# Substitutions in a nanobody directed at a GIY-YIG domain protein

The target was a GIY-YIG domain-containing protein from Planctomycetota, possibly a single domain of a longer chain. The site consisted of helical surface and neighboring loops.

Target sequence: MSRRTRRLHHRIYVVELDPAVRRERRFIRQNRYTKPGQTCLYVGSTGLDPLIRYANHLRGHKGCPLVRRHAIRLRPDLFADFPAMTWADAVATEEAWAKELREAGYAVYQH

Starting binder, a 113-residue nanobody (VHH): QVQLQESGGGLVQPGGSLRLSCAASGTIVSRTTMGWYRQAPGKERELVASIISDGRALYAESVEGRFTISRDNVKNTLYLQMNSLKPEDTAMYYCRDLRTNSWGQGTQVTVSS

In silico complex, binder last:
């Protein structure tokens, strides 16, 4: 049930990954036919500030090991324009945005 | 090549309504995240509303409850219905295809008594 007082605390974020990520089994499972030169991305959603969530990945706190090992930088050009949203909208938007980025030619990993 | 053309702007009194249209070609509005942005003189361009490829709408807090984003997949057109307009809504309004980072040329909305 959606109301004006619902918690709009969740955001989409995107991390660019080093191409070495293509050797990761979990990445391969989602990206079976990657091409040389294809940019690799991680797409997620969070109830935290994306910078804080990103830092948590890098230090291994409740993060994705694949991001910890391969992160190059956040890509705010690919996410900063999304507004804060509910948790349910963030989950659905993460899924839809990952699909759109794949159609745009990115190799996308979701945890 | 993606082409986006906005229309429907104009001069309106406070409390009035306008409907903006964005005719798209080279992209399919139902398969991409589309957005309306606005830029007032001397300010940064800001998101007003977006419609995700799955059809869900997201709004900036300042317009929630007053503006409605929608699309017509047959006409391949994005809409912004703007109700209860305020002077602070005065801006150039732009249509954007977020997936391709493509922008229209804009349509002016002026809210003044």
């Amino acid at each position: 049930m959606s109301r004006r007082t619902r918690r709009l605390h969740h955001r989409i974020y995107v991390v660019e990954l080093d191409p070495a990520v293509r050797r990761e089994r979990r990445f391969i499972r989602q990206n079976r036919y990657t091409k040389p030169g294809q940019t690799c991305l991680y797409v997620g959603s969070t109830g935290l500030d994306p910078l804080i969530r990103y830092a948590n990945h890098l230090r291994g706190h409740k993060g994705c090991p694949l991001v910890r090992r391969h992160a190059i930088r956040l890509r705010p050009d690919l996410f900063a324009d999304f507004p804060a949203m509910t948790w349910a909208d963030a989950v659905a938007t993460e899924e839809a945005w990952a699909k759109e980025l794949r159609e745009a030619g990115y190799a996308v990993y979701q945890h | 090549q993606v082409q986006l053309q906005e229309s429907g702007g104009g001069l309106v009194q406070p409390g009035g309504s306008l409907r903006l249209s964005c005719a798209a070609s080279g992209t399919i509005v139902s398969r991409t995240t589309m957005g309306w942005y606005r830029q007032a003189p001397g300010k940064e361009r800001e998101l007003v509303a977006s419609i995700i490829s799955d059809g869900r709408a997201l709004y900036a807090e300042s317009v929630e409850g007053r503006f409605t984003i929608s699309r017509d997949n047959v006409k391949n057109t994005l809409y912004l219905q703007m109700n209860s307009l305020k002077p602070e809504d005065t801006a150039m309004y732009y249509c954007r295809d977020l997936r391709t980072n493509s922008w229209g040329q804009g349509t002016q909305v002026t809210v003044s008594s």

All structures were modeled, and every binding outcome was a prediction rather than a measurement. Numbering is sequential along each chain and follows no antibody scheme.

In the starting model, binder Thr33 and Ser53 hydrogen-bonded to target Glu100, while binder Arg31, Arg56 and Arg96 formed salt bridges with target Glu103, Asp89 and Asp81, respectively. Binder Tyr37, Leu47, Ile52 and Leu58 lay against the target loop spanning Asp81 to Met85. Each step modified the running best, initially this design.

## 1. Positions 33 and 52

Threonine 33 to valine in CDR1 and isoleucine 52 to valine in CDR2, when placed in the running best, seemed highly unfavorable to predicted binding. Thr33 had contacted target Trp97 and Glu100, and Ile52 target Phe82. The variant could not be placed reliably and was dropped. Valine lacks threonine's hydroxyl and is shorter than isoleucine, so either loss may have mattered.

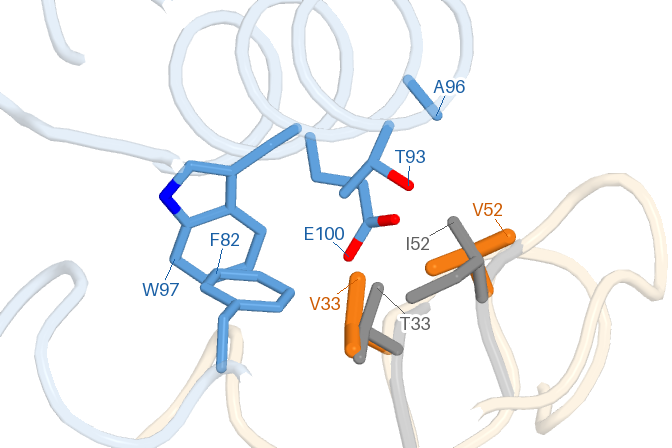
Threonine 33 to valine and isoleucine 52 to valine, overlaid on the earlier pose, with old side chains gray, new ones orange, and target residues including Phe82, Trp97 and Glu100 blue. Dashes in these pictures mark polar contacts in a single prediction; the discussion ignores those that don't recur across predictions.

## 2. Position 58

Leucine 58 to proline, in CDR2, greatly worsened predicted binding and was rejected. Leucine had rested against target Pro83, Met85 and Asp89, whereas the variant had no dependable binding geometry. Proline may have removed this packing or distorted the backbone.

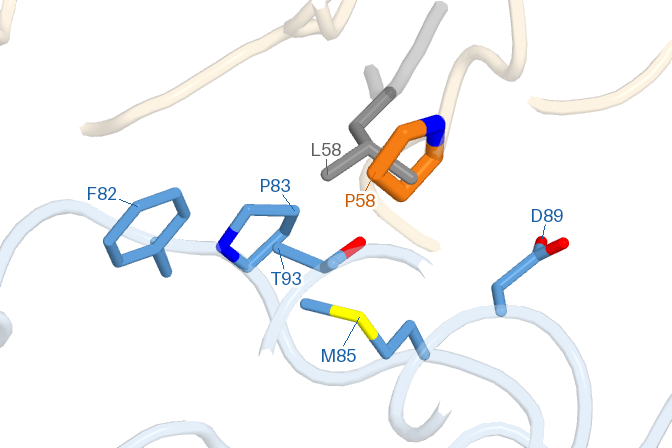
Leucine 58 to proline, with target Pro83, Met85 and Asp89.

## 3. Positions 98 and 99

In CDR3, leucine 98 to methionine and arginine 99 to tyrosine made the nanobody a much poorer predicted binder. Leu98 had only grazed target Trp97, while Arg99 had lain against target Glu100 and Ala104. Tyrosine's rigid ring may have fitted poorly there, but the new model was too uncertain to tell. Neither substitution was kept.

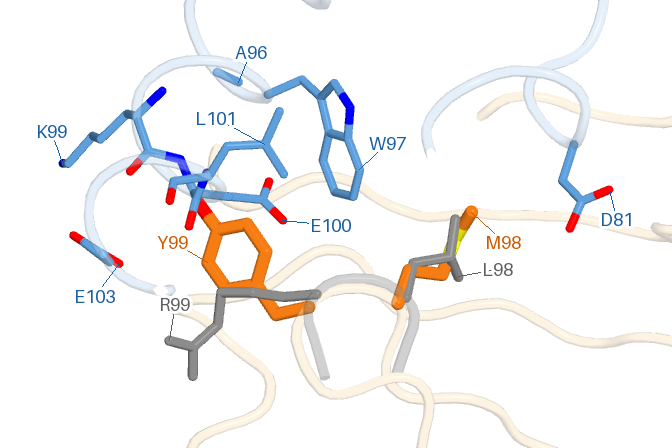
Leucine 98 to methionine and arginine 99 to tyrosine, overlaid on the earlier pose, with target Trp97, Glu100 and Leu101.

## 4. Positions 32 and 54

The expected effect on affinity of threonine 32 to serine (CDR1) with aspartate 54 to arginine (CDR2) was detrimental. Both original residues were peripheral, Thr32 near target Glu100 and Asp54 near target Ala92 and Ala96. Those faint contacts did not explain the decline, and the variant, whose placement was uncertain, was discarded.

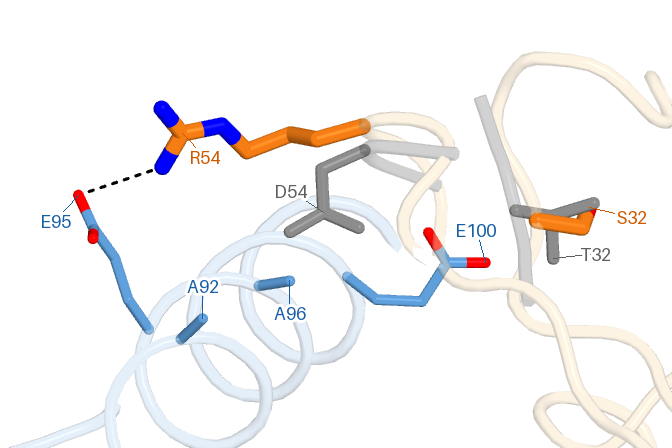
Threonine 32 to serine and aspartate 54 to arginine, with target Ala92, Ala96 and Glu100.

## 5. Position 32

Threonine 32 to tyrosine, placed in the running best, appeared favorable to predicted binding. Where threonine had scarcely reached target Glu100, tyrosine hydrogen-bonded to target Glu103. Its longer reach presumably outweighed the loss of Thr33's packing on target Trp97 and of Arg56's hydrogen bond to the target Ala92 backbone. Tyr32 was carried forward.

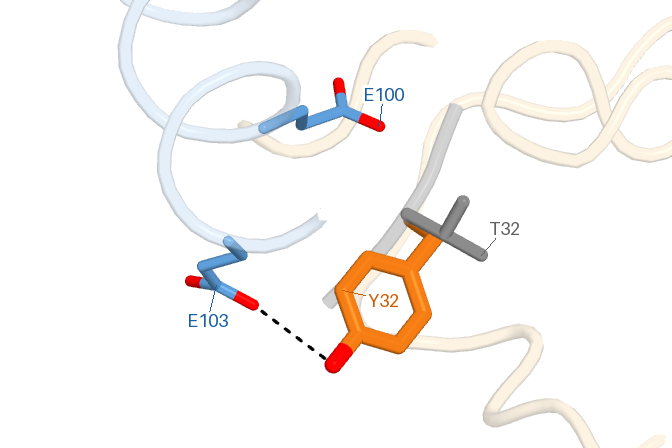
Threonine 32 to tyrosine, with target Glu100 and Glu103.

## 6. Position 52

Isoleucine 52 to phenylalanine worsened predicted binding. Isoleucine had touched target Phe82, and no reliable arrangement emerged for the variant. The contacts did not show why the larger hydrophobic side chain fared worse in this sequence, and the running best was unchanged.

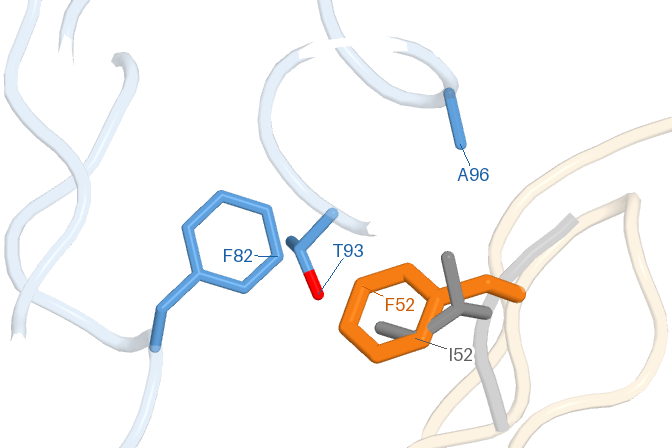
Isoleucine 52 to phenylalanine, with target Phe82, Thr93 and Ala96.

## 7. Positions 54 and 99

Aspartate 54 to serine and arginine 99 to isoleucine made the nanobody a far better predicted binder, and both were kept. Ser54 had no persistent target contact. Ile99 retained arginine's contacts with target Glu100 and Ala104 and added Trp97 and Leu101, suggesting that a branched hydrocarbon suited this largely nonpolar helical patch. Removing Asp54's charge near an acidic surface may also have helped, and the two effects were not separated.

Elsewhere, binder Thr33 regained target Trp97, Tyr37 hydrogen-bonded to target Asp81, and Ile52 exchanged target Phe82 for Thr93. The hydrogen bonds from Tyr32 to target Glu103 and from Arg56 to target Thr93 disappeared.

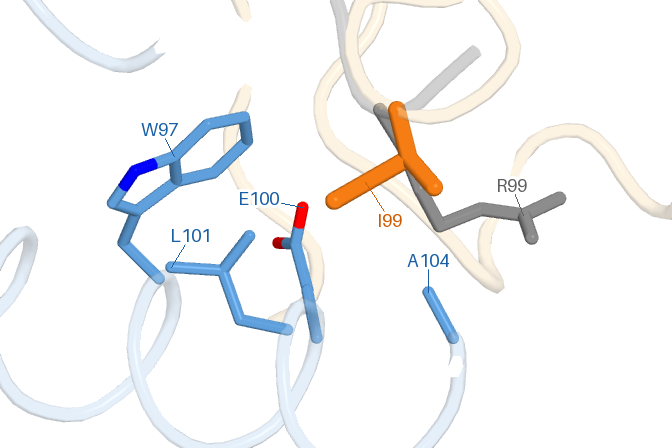
Arginine 99 to isoleucine, with target Trp97, Glu100, Leu101 and Ala104.

## 8. Positions 52 and 96

The computed effect on affinity of isoleucine 52 to serine with arginine 96 to alanine (CDR3) was severely detrimental. Ile52 had met target Thr93 and Ala96, and binder Arg96 had paired with target Asp81. The variant gave no trustworthy complex and was dropped. Lost nonpolar bulk, lost charge pairing or both could have been responsible.

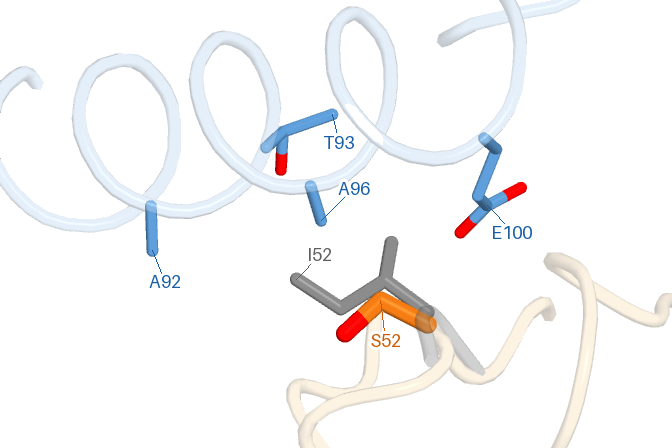
Isoleucine 52 to serine, overlaid on the earlier pose, with target Thr93 and Ala96.

## 9. Positions 32 and 33

Tyrosine 32 to isoleucine and threonine 33 to arginine, introduced together, seemed very unfavorable to modeled binding. Tyr32 had leaned on target Glu100, while Thr33 had hydrogen-bonded to that glutamate and touched target Trp97. A long arginine may have crowded this spot despite its complementary charge, although the variant's placement was unresolved. Both were rejected.

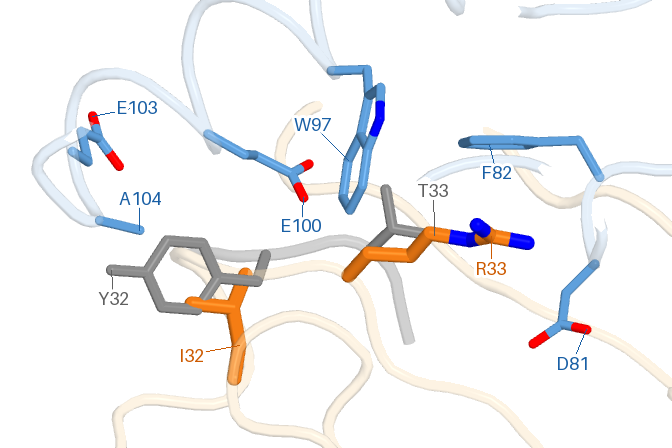
Tyrosine 32 to isoleucine and threonine 33 to arginine, with target Trp97, Glu100 and Glu103.

## 10. Position 58

Leucine 58 to tyrosine sharply weakened predicted binding and was not kept. Tyrosine preserved the packing against target Pro83, Met85 and Asp89 and added a hydrogen bond to target Thr93. The contacts therefore left the loss unexplained, and an extra hydrogen bond was no guarantee of improvement.

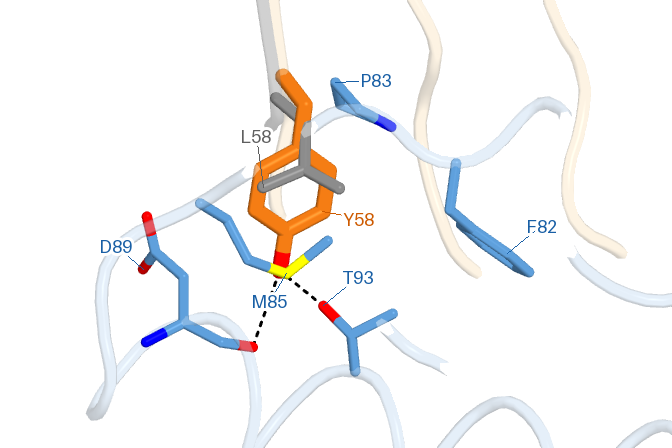
Leucine 58 to tyrosine, with target Pro83, Met85, Asp89 and Thr93.

## 11. Position 52

Isoleucine 52 to phenylalanine, now alongside Ser54 and Ile99, made the nanobody a much stronger predicted binder and was carried forward. The ring kept isoleucine's contacts with target Thr93 and Ala96 and also reached Phe82 and Trp97, apparently bridging aromatic residues of the loop and helix. Framework Leu47 moved from target Pro83 to Asp81 and Phe82, while Tyr32 lost contact with target Glu100 and Leu58 with target Asp89.

The same substitution had been unfavorable in step 6, so its benefit depended on one or both changes from step 7.

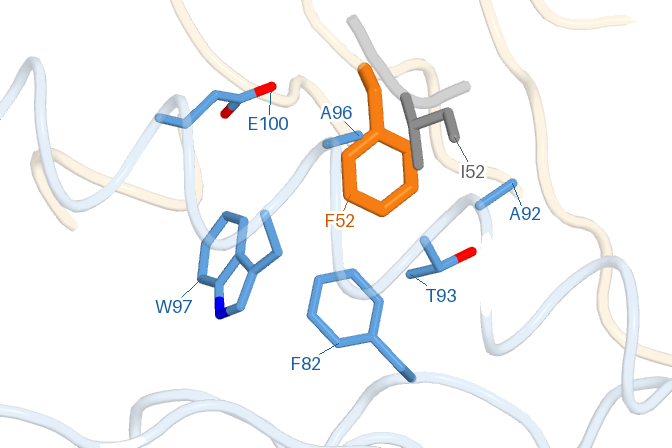
Isoleucine 52 to phenylalanine, with target Phe82, Thr93, Ala96 and Trp97.

## 12. Position 96

For arginine 96 to tryptophan, the expected effect on affinity was strongly detrimental. The variant lacked a credible docked arrangement and was discarded. A bulky, neutral indole cannot replace the salt bridge to target Asp81, and together with step 8 this suggested that the positive charge mattered.

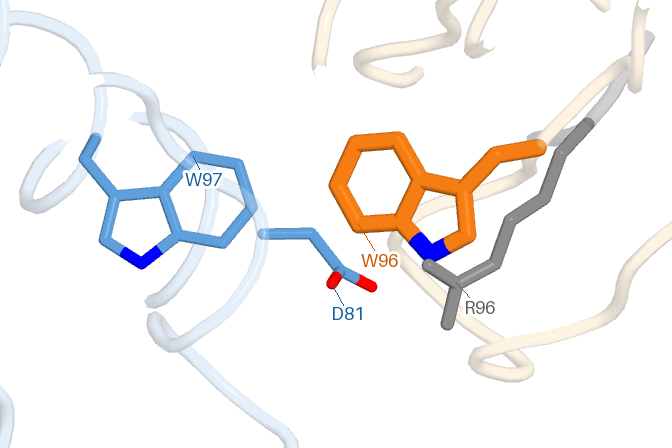
Arginine 96 to tryptophan, with target Asp81 and Trp97.

## 13. Position 98

Leucine 98 to methionine, placed alone in the running best, seemed inconsequential for predicted binding. Leucine by now lay against target Phe82 and Trp97, and methionine kept only Phe82. This tolerance pointed toward Tyr99 as the difficulty in step 3, although the surrounding sequence had since changed. Leu98 stayed.

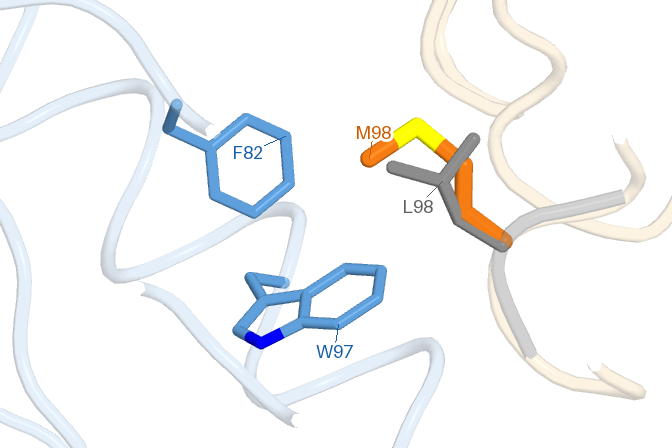
Leucine 98 to methionine, with target Phe82 and Trp97.

## 14. Position 59

Tyrosine 59 to phenylalanine, in CDR2, left predicted binding about the same. Either ring merely brushed target Pro83, so the hydroxyl probably contributed little to the interface. Tyr59 was retained.

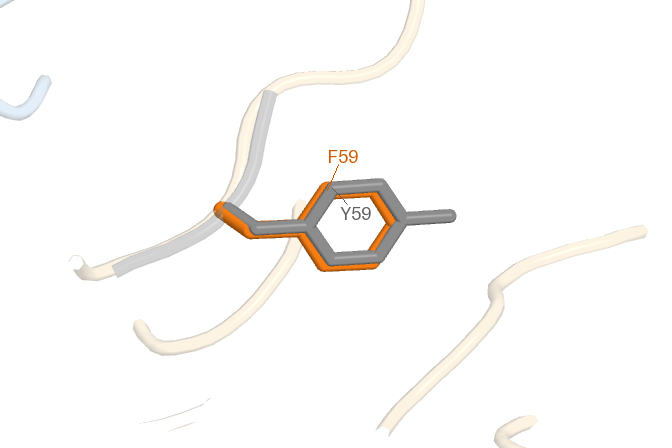
Tyrosine 59 to phenylalanine, with no target residue near enough to be drawn.

## 15. Positions 50 and 56

In CDR2, serine 50 to threonine and arginine 56 to leucine made the nanobody a poorer predicted binder. Thr50 packed against target Phe82, which serine had hardly reached. Leu56 touched target Ala92 and Thr93 but gave up the salt bridge to Asp89. Binder Leu58 regained target Asp89, and Tyr32 lost target Ala104. The added packing apparently did not repay the lost charge pair, and neither substitution was kept.

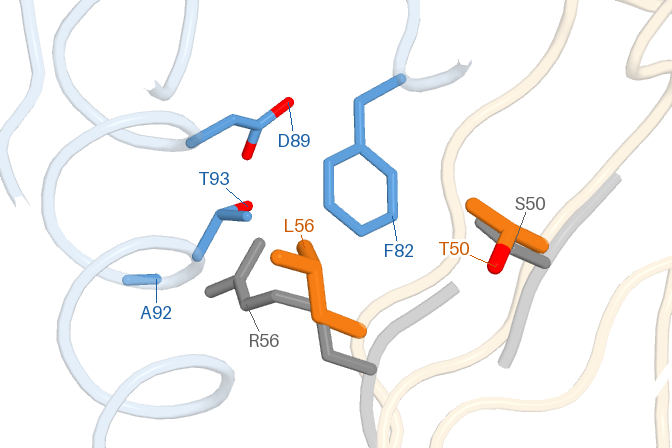
Serine 50 to threonine and arginine 56 to leucine, with target Phe82, Asp89, Ala92 and Thr93.

## 16. Position 52

The modeled effect on affinity of phenylalanine 52 to threonine was highly detrimental. Threonine held on to target Ala96 but lost Phe82, Thr93 and Trp97. The binder shifted, separating Tyr32 from target Ala104 and Leu47 from target Asp81. A small polar residue seemingly could not fill the space between loop and helix, and Phe52 remained.

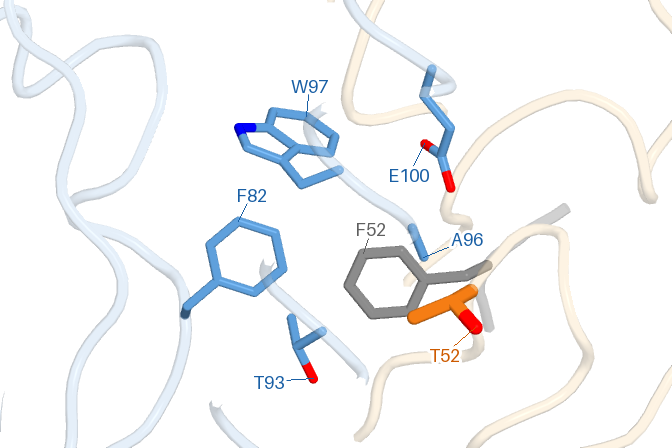
Phenylalanine 52 to threonine, with target Phe82, Thr93, Ala96 and Trp97.

## 17. Position 54

Serine 54 to glycine, introduced into the running best, appeared to matter little for predicted binding. Serine had only skimmed target Ala96, and glycine made no lasting contact, consistent with a peripheral position. New packing of Arg56 on target Thr93 and Leu58 on target Asp89 brought no clear gain, so Ser54 stayed.

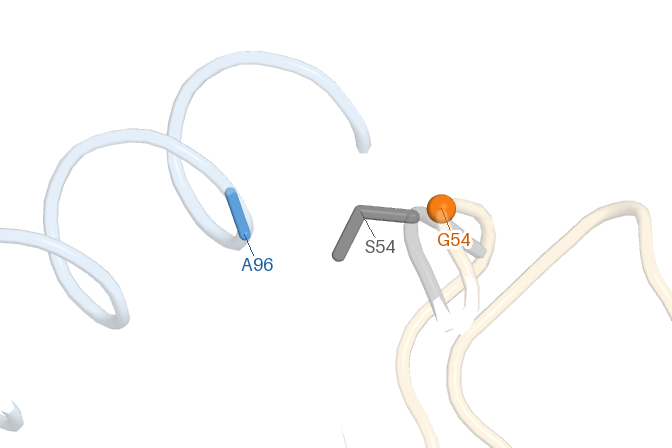
Serine 54 to glycine, with target Ala96.

## 18. Position 56

Arginine 56 to proline reduced predicted binding and was rejected. The salt bridge to target Asp89 and the packing on Ala92 vanished, although binder Leu58 again touched Asp89. As in step 15, the missing charge pair was a plausible cause, perhaps compounded by proline's backbone constraint.

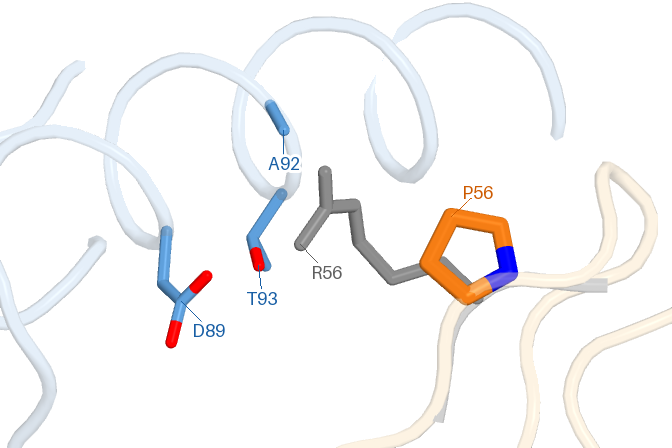
Arginine 56 to proline, with target Asp89, Ala92 and Thr93.

## Final design and target preferences

The best design came from step 11 and carried threonine 32 to tyrosine, isoleucine 52 to phenylalanine, aspartate 54 to serine and arginine 99 to isoleucine. Its interface was modeled with confidence, and its predicted binding was far better than that of the starting design.

Final sequence: QVQLQESGGGLVQPGGSLRLSCAASGTIVSRYTMGWYRQAPGKERELVASIFSSGRALYAESVEGRFTISRDNVKNTLYLQMNSLKPEDTAMYYCRDLITNSWGQGTQVTVSS

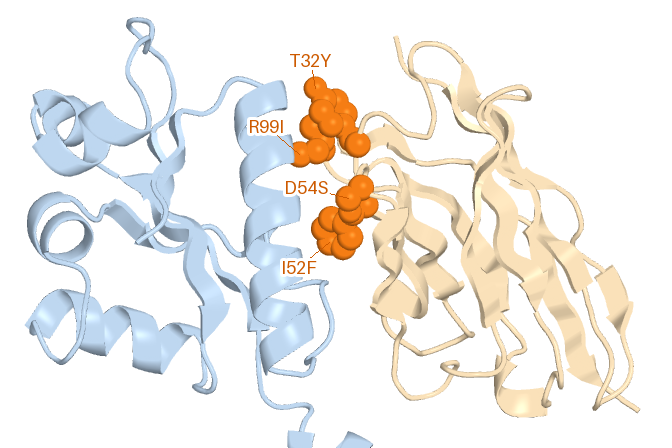
The whole final complex, with the target pale blue, the binder pale orange, and side chains that differ from the start as orange spheres.

The predictions favored a hydrophobic center over target Phe82 and Trp97. Binder Phe52 spanned both, supported by Leu47 and Leu98, while aliphatic Ile99 extended along the target helix to Ala104. Phenylalanine at 52 helped only once Ser54 and Ile99 were present. Tyrosine was preferred at position 32, ending beside target Ala104, and leucine at 58, against target Pro83 and Met85.

Around this center, the favored designs kept polar partners for the target's acidic residues: Thr33 and Ser53 for Glu100, Arg96 and Tyr37 for Asp81, and Arg56 for Asp89. Glycine at binder position 54, phenylalanine at 59 and methionine at 98 were tolerated. The predictions argued against shrinking residue 52, replacing the arginine at 56 or 96, and putting proline or tyrosine at 58. Replacing Thr33 also looked unfavorable, although it was tested only in paired substitutions.